# Fitting a nanobody to a basic, aromatic face of a PUA domain

How can one binder accommodate both exposed rings, which favor burial, and lysines and arginines, which need water or polar partners? That is the problem posed by this site on the PUA domain of ribosomal RNA large subunit methyltransferase I from Tolumonas auensis. Nothing here was made or tested: structures and binding effects alike are predictions.

Target: STTVYLQKDREKSLLRRHPWIFSKAIDKVKGKPEAGEPVDIVDQRGKWLARGAWSPDSQIRLRVWTFKQDEQIDTEFFVR

Starting nanobody: QVQLQESGGGLVQAGGSLRLSCAASGNDISGWLLGWYRQAPGKERELVASIFNAVDIFYADSVKGRFTISRDNAKNTVYLQMNSLKPEDTAVYYCAADDVNSDDDDYDEDGDYAYWGQGTQVTVSS

This is the structural model for those sequences.
Amino acid sequence: STTVYLQKDREKSLLRRHPWIFSKAIDKVKGKPEAGEPVDIVDQRGKWLARGAWSPDSQIRLRVWTFKQDEQIDTEFFVR
Amino acid sequence: QVQLQESGGGLVQAGGSLRLSCAASGNDISGWLLGWYRQAPGKERELVASIFNAVDIFYADSVKGRFTISRDNAKNTVYLQMNSLKPEDTAVYYCAADDVNSDDDDYDEDGDYAYWGQGTQVTVSS
């Protein structure tokens, strides 16, 4: 699956539940997602923050679907 | 550089309405990401609504269908119309603006953070 890493200090918007991640807030992408494909969004240390839809041709590069990961903690654990 | 000033808060009974305004000065905020956040006592500040352009508008689930964000670029102002208010909407409401197009690679990284107003209290009594 695809993992998107945010720039330092850009995770604060997600903590306030803002669902849009602009292209300049992204540090790197592990994977080659297609438009509309779900991706996992993590901080620079790989801590899972959210899951959202990839929009490669939009300034709003990611639109977040969910901020809940009680069942998703294993993904963050393995990504380390 | 940009100063944001909220107005329109106050005390209202449940089921009532308020309209918040946020006027920007110091720079034109056309094309910026604009939003309303709120913070209840003892809680984290949370997003209520955002507007980026004519078609990119977001509402938190808790306010969807009751609140409307809008902007008037000629007045450099963003609004939040709040209808069907509930006691749970009680909070300090903050206006925020962010220039998502700034070149933050060449300068200080102030373009990575939102400008914030001072907040306006909204209290909804039952």
């Amino acid at each position: 699956s695809t993992t998107v890493y945010l720039q330092k200090d850009r995770e604060k918007s997600l903590l306030r539940r803002h669902p849009w991640i602009f292209s300049k807030a992204i540090d790197k992408v592990k994977g080659k997602p297609e438009a509309g494909e779900p991706v996992d969004i993590v901080d620079q240390r790989g801590k899972w923050l959210a899951r959202g839809a990839w929009s490669p041709d939009s300034q709003i590069r990611l639109r977040v679907w969910t901020f809940k990961q009680d069942e998703q903690i294993d993904t963050e654990f393995f990504v380390r | 550089q940009v100063q944001l000033q909220e107005s329109g808060g106050g005390l209202v009974q449940a089921g009532g309405s308020l309209r918040l305004s946020c006027a920007a000065s110091g720079n034109d905020i056309s094309g910026w990401l604009l939003g309303w956040y709120r913070q209840a006592p003892g809680k984290e500040r949370e997003l209520v609504a955002s507007i980026f352009n004519a078609v990119d508008i977001f509402y938190a689930d808790s306010v969807k269908g009751r609140f409307t964000i809008s902007r008037d670029n000629a007045k450099n102002t963003v609004y939040l119309q709040m209808n069907s208010l509930k006691p749970e909407d009680t909070a300090v409401y903050y206006c925020a603006a962010d220039d998502v197009n700034s070149d933050d690679d060449d300068y200080d990284e102030d373009g990575d953070y939102a400008y914030w107003g001072q907040g306006t209290q909204v209290t909804v009594s039952s």

Numbering is sequential along each chain, not by an antibody scheme. Each mutant changes the nanobody and is compared with the parent sequence, the best design so far.

## Ala54 to Glu, Ser102 to Asp, Asp110 to Tyr

Q: What does this reshuffling of loop charges do?

A: Predicted binding is about level, so the parent stays. Tyr110 gains contact with target Arg16, Asp102 keeps serine's backbone hydrogen bond to target Lys24, and position 54 remains off the interface.

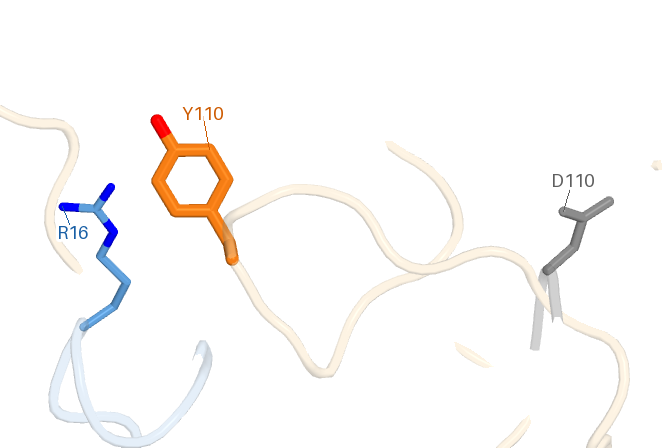
Asp110 to Tyr near Arg16, with the old side chain gray, the new orange and target residues blue. Dashes in these pictures mark polar contacts in a single prediction; some don't hold up in repeat predictions, and the text doesn't count them.

## Ser50 to Tyr, Asp56 to Ala, Phe58 to Asn

Q: How does this remodelled CDR2 fare?

A: It comes out behind in the prediction, with no reliable pose. In the parent, Ser50 hydrogen-bonds to target His18, Asp56 forms a salt bridge with target Arg63, and Phe58 covers target Pro19 and Trp20. Disturbing any of these could be responsible.

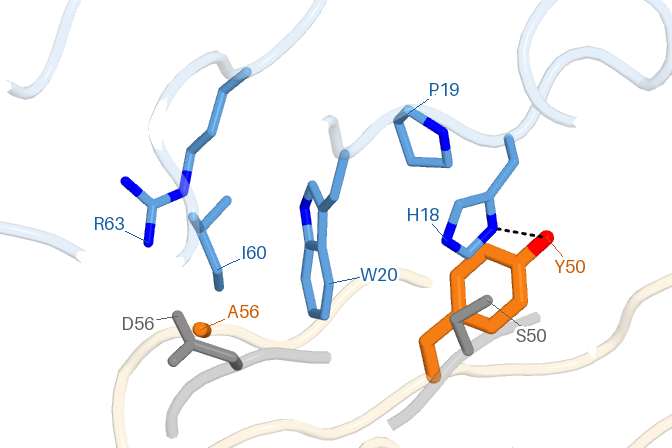
Ser50 to Tyr and Asp56 to Ala, with target His18, Trp20 and Arg63.

## Ser50 to Leu, Asp56 to Met, Val100 to Trp

Q: What comes of larger nonpolar groups in CDR2 and CDR3?

A: The predicted effect is negative, and the placement uncertain. Leucine cannot make serine's hydrogen bond, methionine cannot make aspartate's salt bridge, and tryptophan may crowd target Phe22, where Val100 rests.

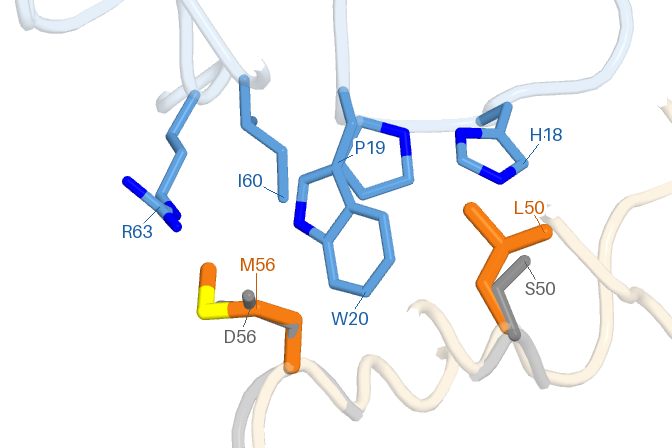
Asp56 to Met and Ser50 to Leu, with target His18, Trp20 and Arg63.

## Leu33 to Met, Asp98 to Thr, Asp103 to Tyr

Q: What if CDR1 gains a methionine and CDR3 loses acids?

A: The prediction hardly moves. Met33, similarly nonpolar, inherits leucine's contacts with target His18, Trp20 and Phe22. Both aspartates only graze the target in the parent, though Ser50's packing on His18 and Ser102's hydrogen bond also lapse.

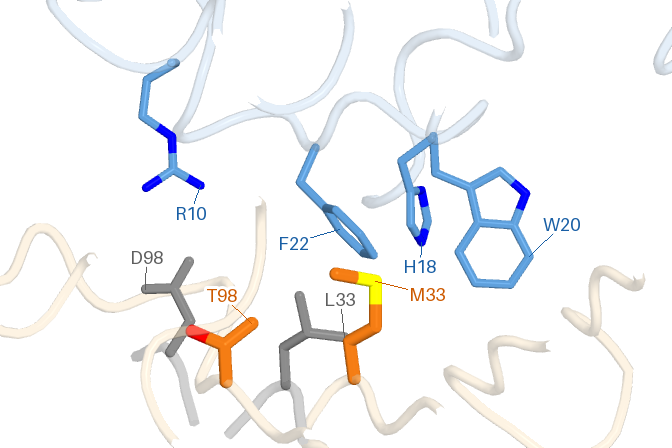
Leu33 to Met and Asp98 to Thr, with target Arg10, His18, Trp20 and Phe22.

## Asp104 to Ser

Q: Does this CDR3 charge matter?

A: Removing it leaves predicted binding much the same. The aspartate has no steady partner, and serine merely brushes target Lys24.

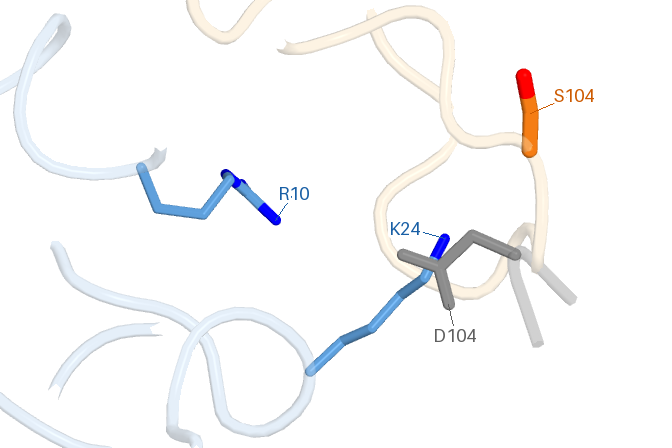
Asp104 to Ser, with target Arg10 and Lys24.

## Phe52 to Leu, Phe58 to Asp, Val100 to Pro

Q: What follows from replacing CDR2's rings and stiffening CDR3?

A: This is predicted to weaken binding greatly, and no dependable pose emerges. The parent's Phe52 spans target Trp20, Phe22, Gln59 and Ile60. Shrinking it, charging position 58 and constraining position 100 may together disrupt the nonpolar core.

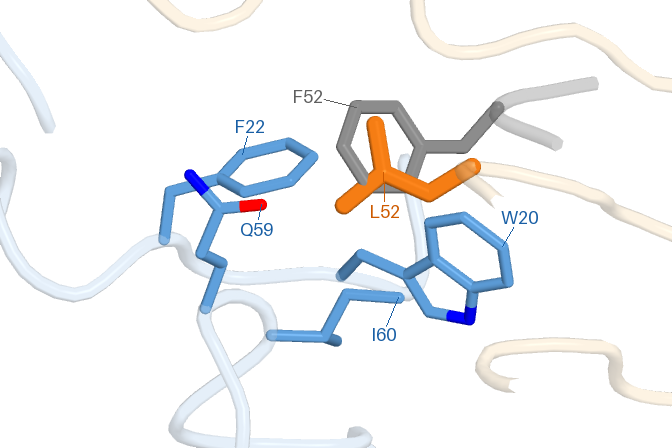
Phe52 to Leu, with target Trp20, Phe22, Gln59 and Ile60.

## Leu33 to Tyr, Val100 to Glu, Asp112 to Glu

Q: How do these CDR1 and CDR3 changes compare with the parent?

A: They are predicted to impair binding, leaving the complex poorly defined. Leu33 and Val100 both lie against target Phe22, where tyrosine may be too bulky and glutamate costly to bury. The parent's Asp112 has no steady contact.

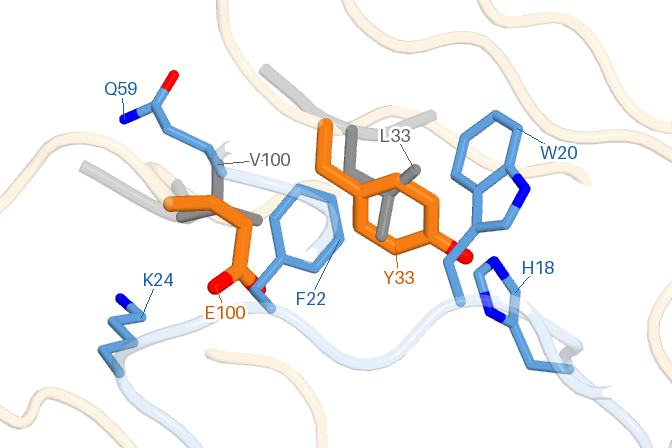
Leu33 to Tyr and Val100 to Glu, with target His18, Trp20 and Phe22.

## Ser102 to Asp, Asp103 to Pro, Asp106 to Pro

Q: What do prolines do in this stretch of CDR3?

A: The predicted effect is neutral. Asp102 keeps the backbone bond to target Lys24, and the prolines sit at or beyond the rim. A new salt bridge from Asp110 to target Arg16 may offset lost packing on target His18.

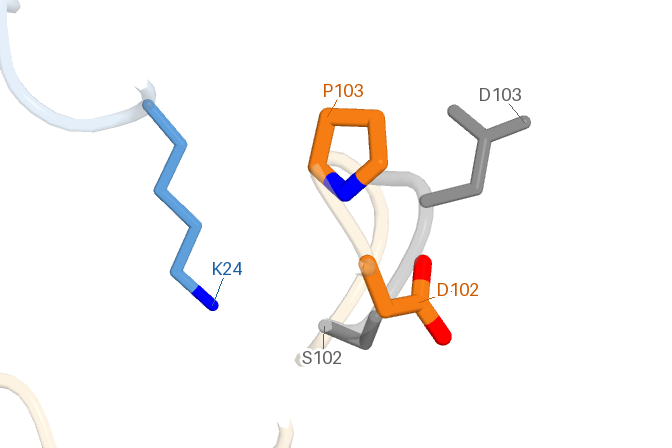
Ser102 to Asp and Asp103 to Pro, with target Lys24.

## Phe52 to Leu, Phe58 to Leu, Asp98 to Phe

Q: What happens with leucines in CDR2 and another ring in CDR3?

A: The mutant draws roughly even in the prediction. Leu52 holds target Phe22 and Ile60 but loses Trp20 and Gln59, Leu58 still covers target Pro19 and Trp20, and Phe98 finds no partner. Leu52 is therefore unlikely to explain its earlier mutant's setback alone.

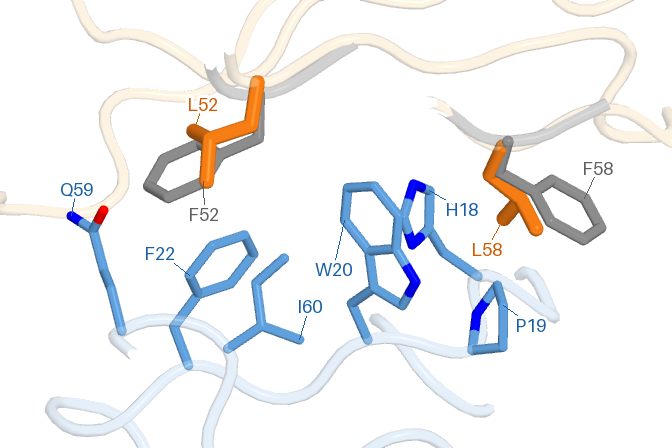
Phe52 to Leu and Phe58 to Leu, with target Pro19, Trp20, Phe22 and Ile60.

## Phe52 to Arg, Ile57 to Ala, Asn101 to Glu

Q: How do new charges in CDR2 and CDR3 fare?

A: The mutant comes out far behind in the prediction, without a trustworthy pose. Arginine would put a charge against the target's rings, and glutamate might disturb Asn101's hydrogen bonds to target Lys24 and Gln59. Ile57 only skims target Trp20 in the parent.

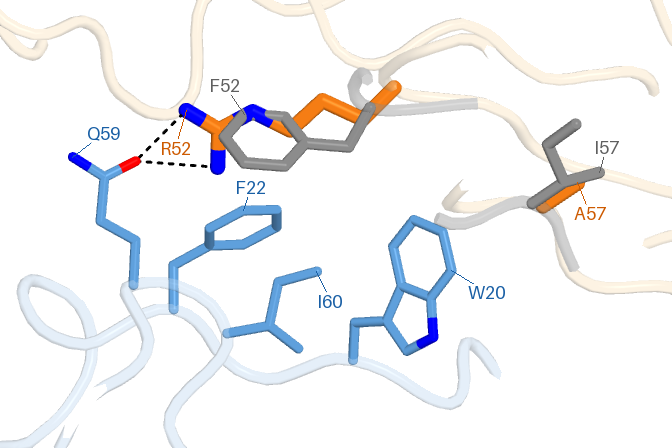
Phe52 to Arg and Ile57 to Ala, with target Trp20, Phe22 and Ile60.

## Asp28 to Thr, Ser102 to Asp, Asp110 to Tyr

Q: What if these CDR3 changes accompany one in CDR1?

A: Predicted binding is essentially unchanged. Position 28 stays off the interface, position 102 keeps its backbone bond, and Tyr110 only grazes target Arg16. The starting sequence is still the parent.

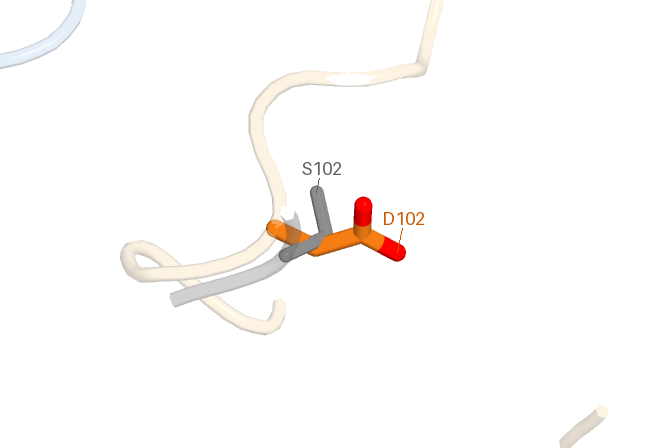
Ser102 to Asp, with no target residue close enough to draw.

## Asp98 to Glu

Q: What does lengthening this CDR3 acid do?

A: It is predicted to strengthen binding, and the mutant becomes the parent sequence. Aspartate scarcely reaches target Arg10, whereas glutamate, one methylene longer, forms a salt bridge with it. Threonine and phenylalanine made no such contact, suggesting that both reach and charge matter.

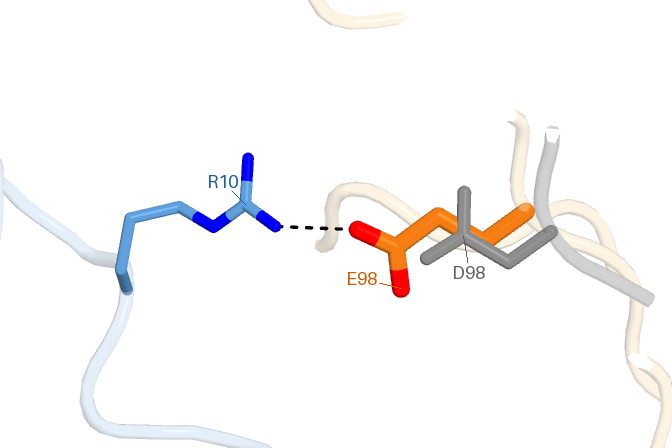
Asp98 to Glu, with target Arg10.

## Phe52 to Lys, Asp103 to Arg, Asp110 to Leu

Q: What comes of making the loops more positive?

A: The predicted effect is negative. Lys52 touches target Phe22 and hydrogen-bonds to Gln59 but gives up Trp20 and Ile60. In this parent, Asp103 pairs with target Lys24 and Asp110 makes a backbone bond to target Lys12; their replacements do neither.

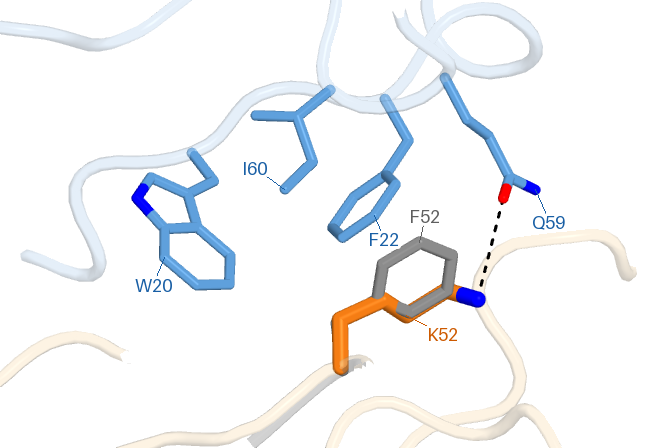
Phe52 to Lys, with target Trp20, Phe22, Gln59 and Ile60.

## Ser50 to Thr, Ser102 to Lys, Asp104 to Ser

Q: How does a branched CDR2 hydroxyl fare alongside a less acidic CDR3?

A: The mutant comes out ahead in the prediction, and all three changes carry forward. Thr50 keeps the hydrogen bond to target His18 and adds packing on Trp20, plausibly through its methyl. Lys102 and Ser104 make only glancing contacts. Framework Leu47 gains contacts with target Arg16 and Arg17, while Asn101 loses its bond to target Lys24. No single change can be credited.

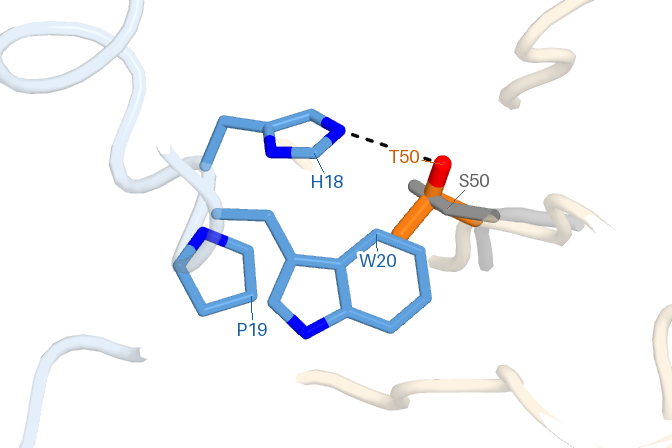
Ser50 to Thr, with target His18, Pro19 and Trp20.

## Phe58 to Tyr, Glu98 to Asp, Asp110 to Tyr

Q: What follows from added tyrosines and a shorter acid?

A: These changes are predicted to weaken binding. Tyr58 packs as phenylalanine does and Tyr110 meets target Arg16, but Asp98 trades target Arg10 for Lys24. The pose shifts, pulling framework Tyr37 and Leu47 out of their Arg16 contacts, which new bonds elsewhere apparently fail to offset.

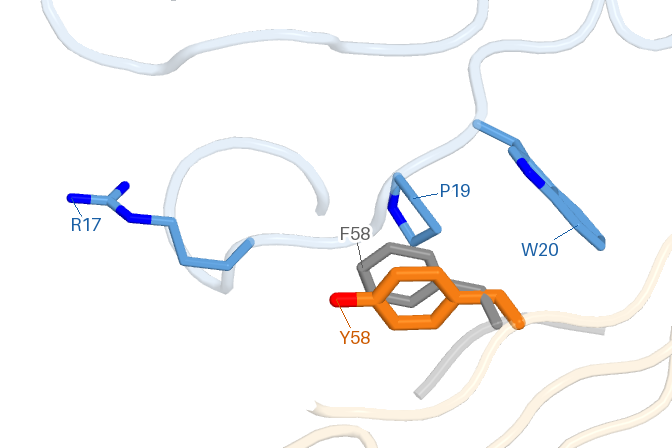
Phe58 to Tyr, with target Arg17, Pro19 and Trp20.

## Phe58 to Tyr, Asp110 to Glu, Tyr113 to His

Q: What is the effect of these conservative swaps?

A: They are predicted to impair binding. His113 keeps tyrosine's contact with target Arg10 but loses Asp9, Glu110 stays marginal, and Leu47 leaves target Arg17. Tyr58 again retains its packing, so the contacts do not show whether its hydroxyl contributes.

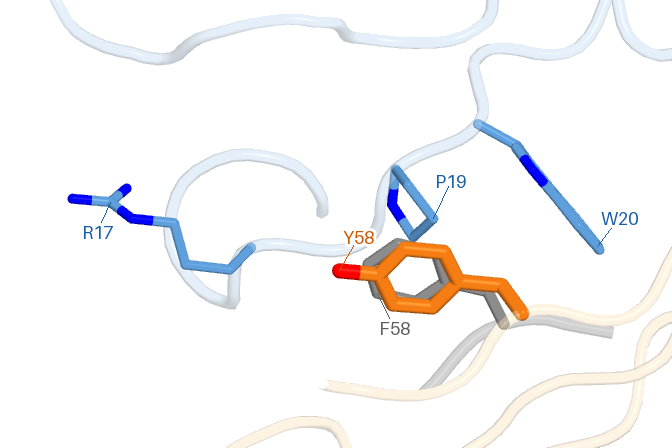
Phe58 to Tyr, with target Arg17, Pro19 and Trp20.

## Asn101 to Asp, Ser104 to Gly, Gly111 to Phe

Q: What happens when CDR3 gains an acid and a ring, and its glycine moves?

A: The predicted effect is positive, and all three changes are kept. Asp101 retains the hydrogen bond to target Gln59 and restores the backbone bond to Lys24. Gly104 makes no contact. Phe111, replacing a marginal glycine, lies against target Asp9 and makes a backbone bond to Lys12. Binder Asp108 and Asp110 newly engage target Lys8 and Lys12, suggesting that the loop as a whole seats better.

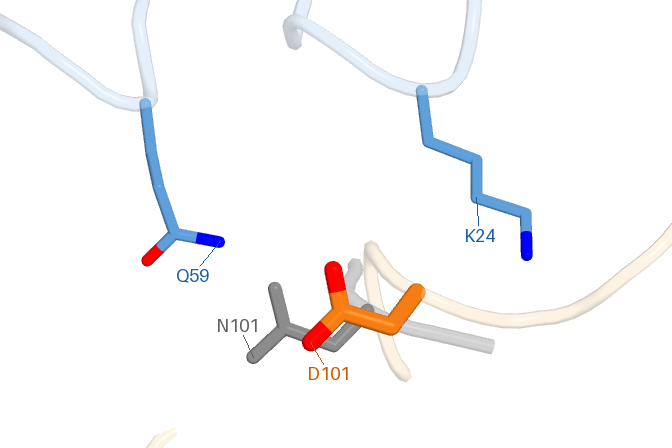
Asn101 to Asp, with target Lys24 and Gln59.

## What this target wants

That last mutant is the best overall, far ahead of the start in predicted binding and with a confidently modelled interface. It carries Thr50, Glu98, Asp101, Lys102, Gly104 and Phe111.

Final nanobody: QVQLQESGGGLVQAGGSLRLSCAASGNDISGWLLGWYRQAPGKERELVATIFNAVDIFYADSVKGRFTISRDNAKNTVYLQMNSLKPEDTAVYYCAAEDVDKDGDDYDEDFDYAYWGQGTQVTVSS

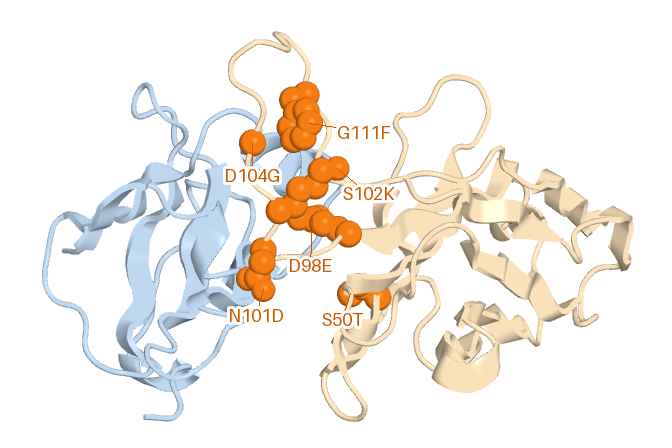
The final complex, target pale blue and binder pale orange, with side chains that differ from the start as orange spheres.

The predictions favor a nonpolar core over target Pro19, Trp20, Phe22 and Ile60, built from binder Leu33, Phe52, Phe58 and Val100. Methionine at 33 and leucine at 52 and 58 appear tolerable. Position 50 seems to suit a small hydroxyl side chain facing target His18, while framework Tyr37, Leu47 and Trp116 hold target Arg16.

Around that core, they favor acids that reach a basic partner. Binder Glu98 with target Arg10 has the clearest support; binder Asp56, Asp103, Asp110 and Asp112 pair with target Arg63, Lys24, Lys12 and Arg16, respectively. Binder Phe111 and Tyr113 cover target Asp9, and Asp101 bonds to target Gln59.

The predictions argue against charges at binder positions 52, 58 and 100, bulk at 50, tyrosine at 33 or 58, and losing Asp56, though each of these was tried only alongside other changes.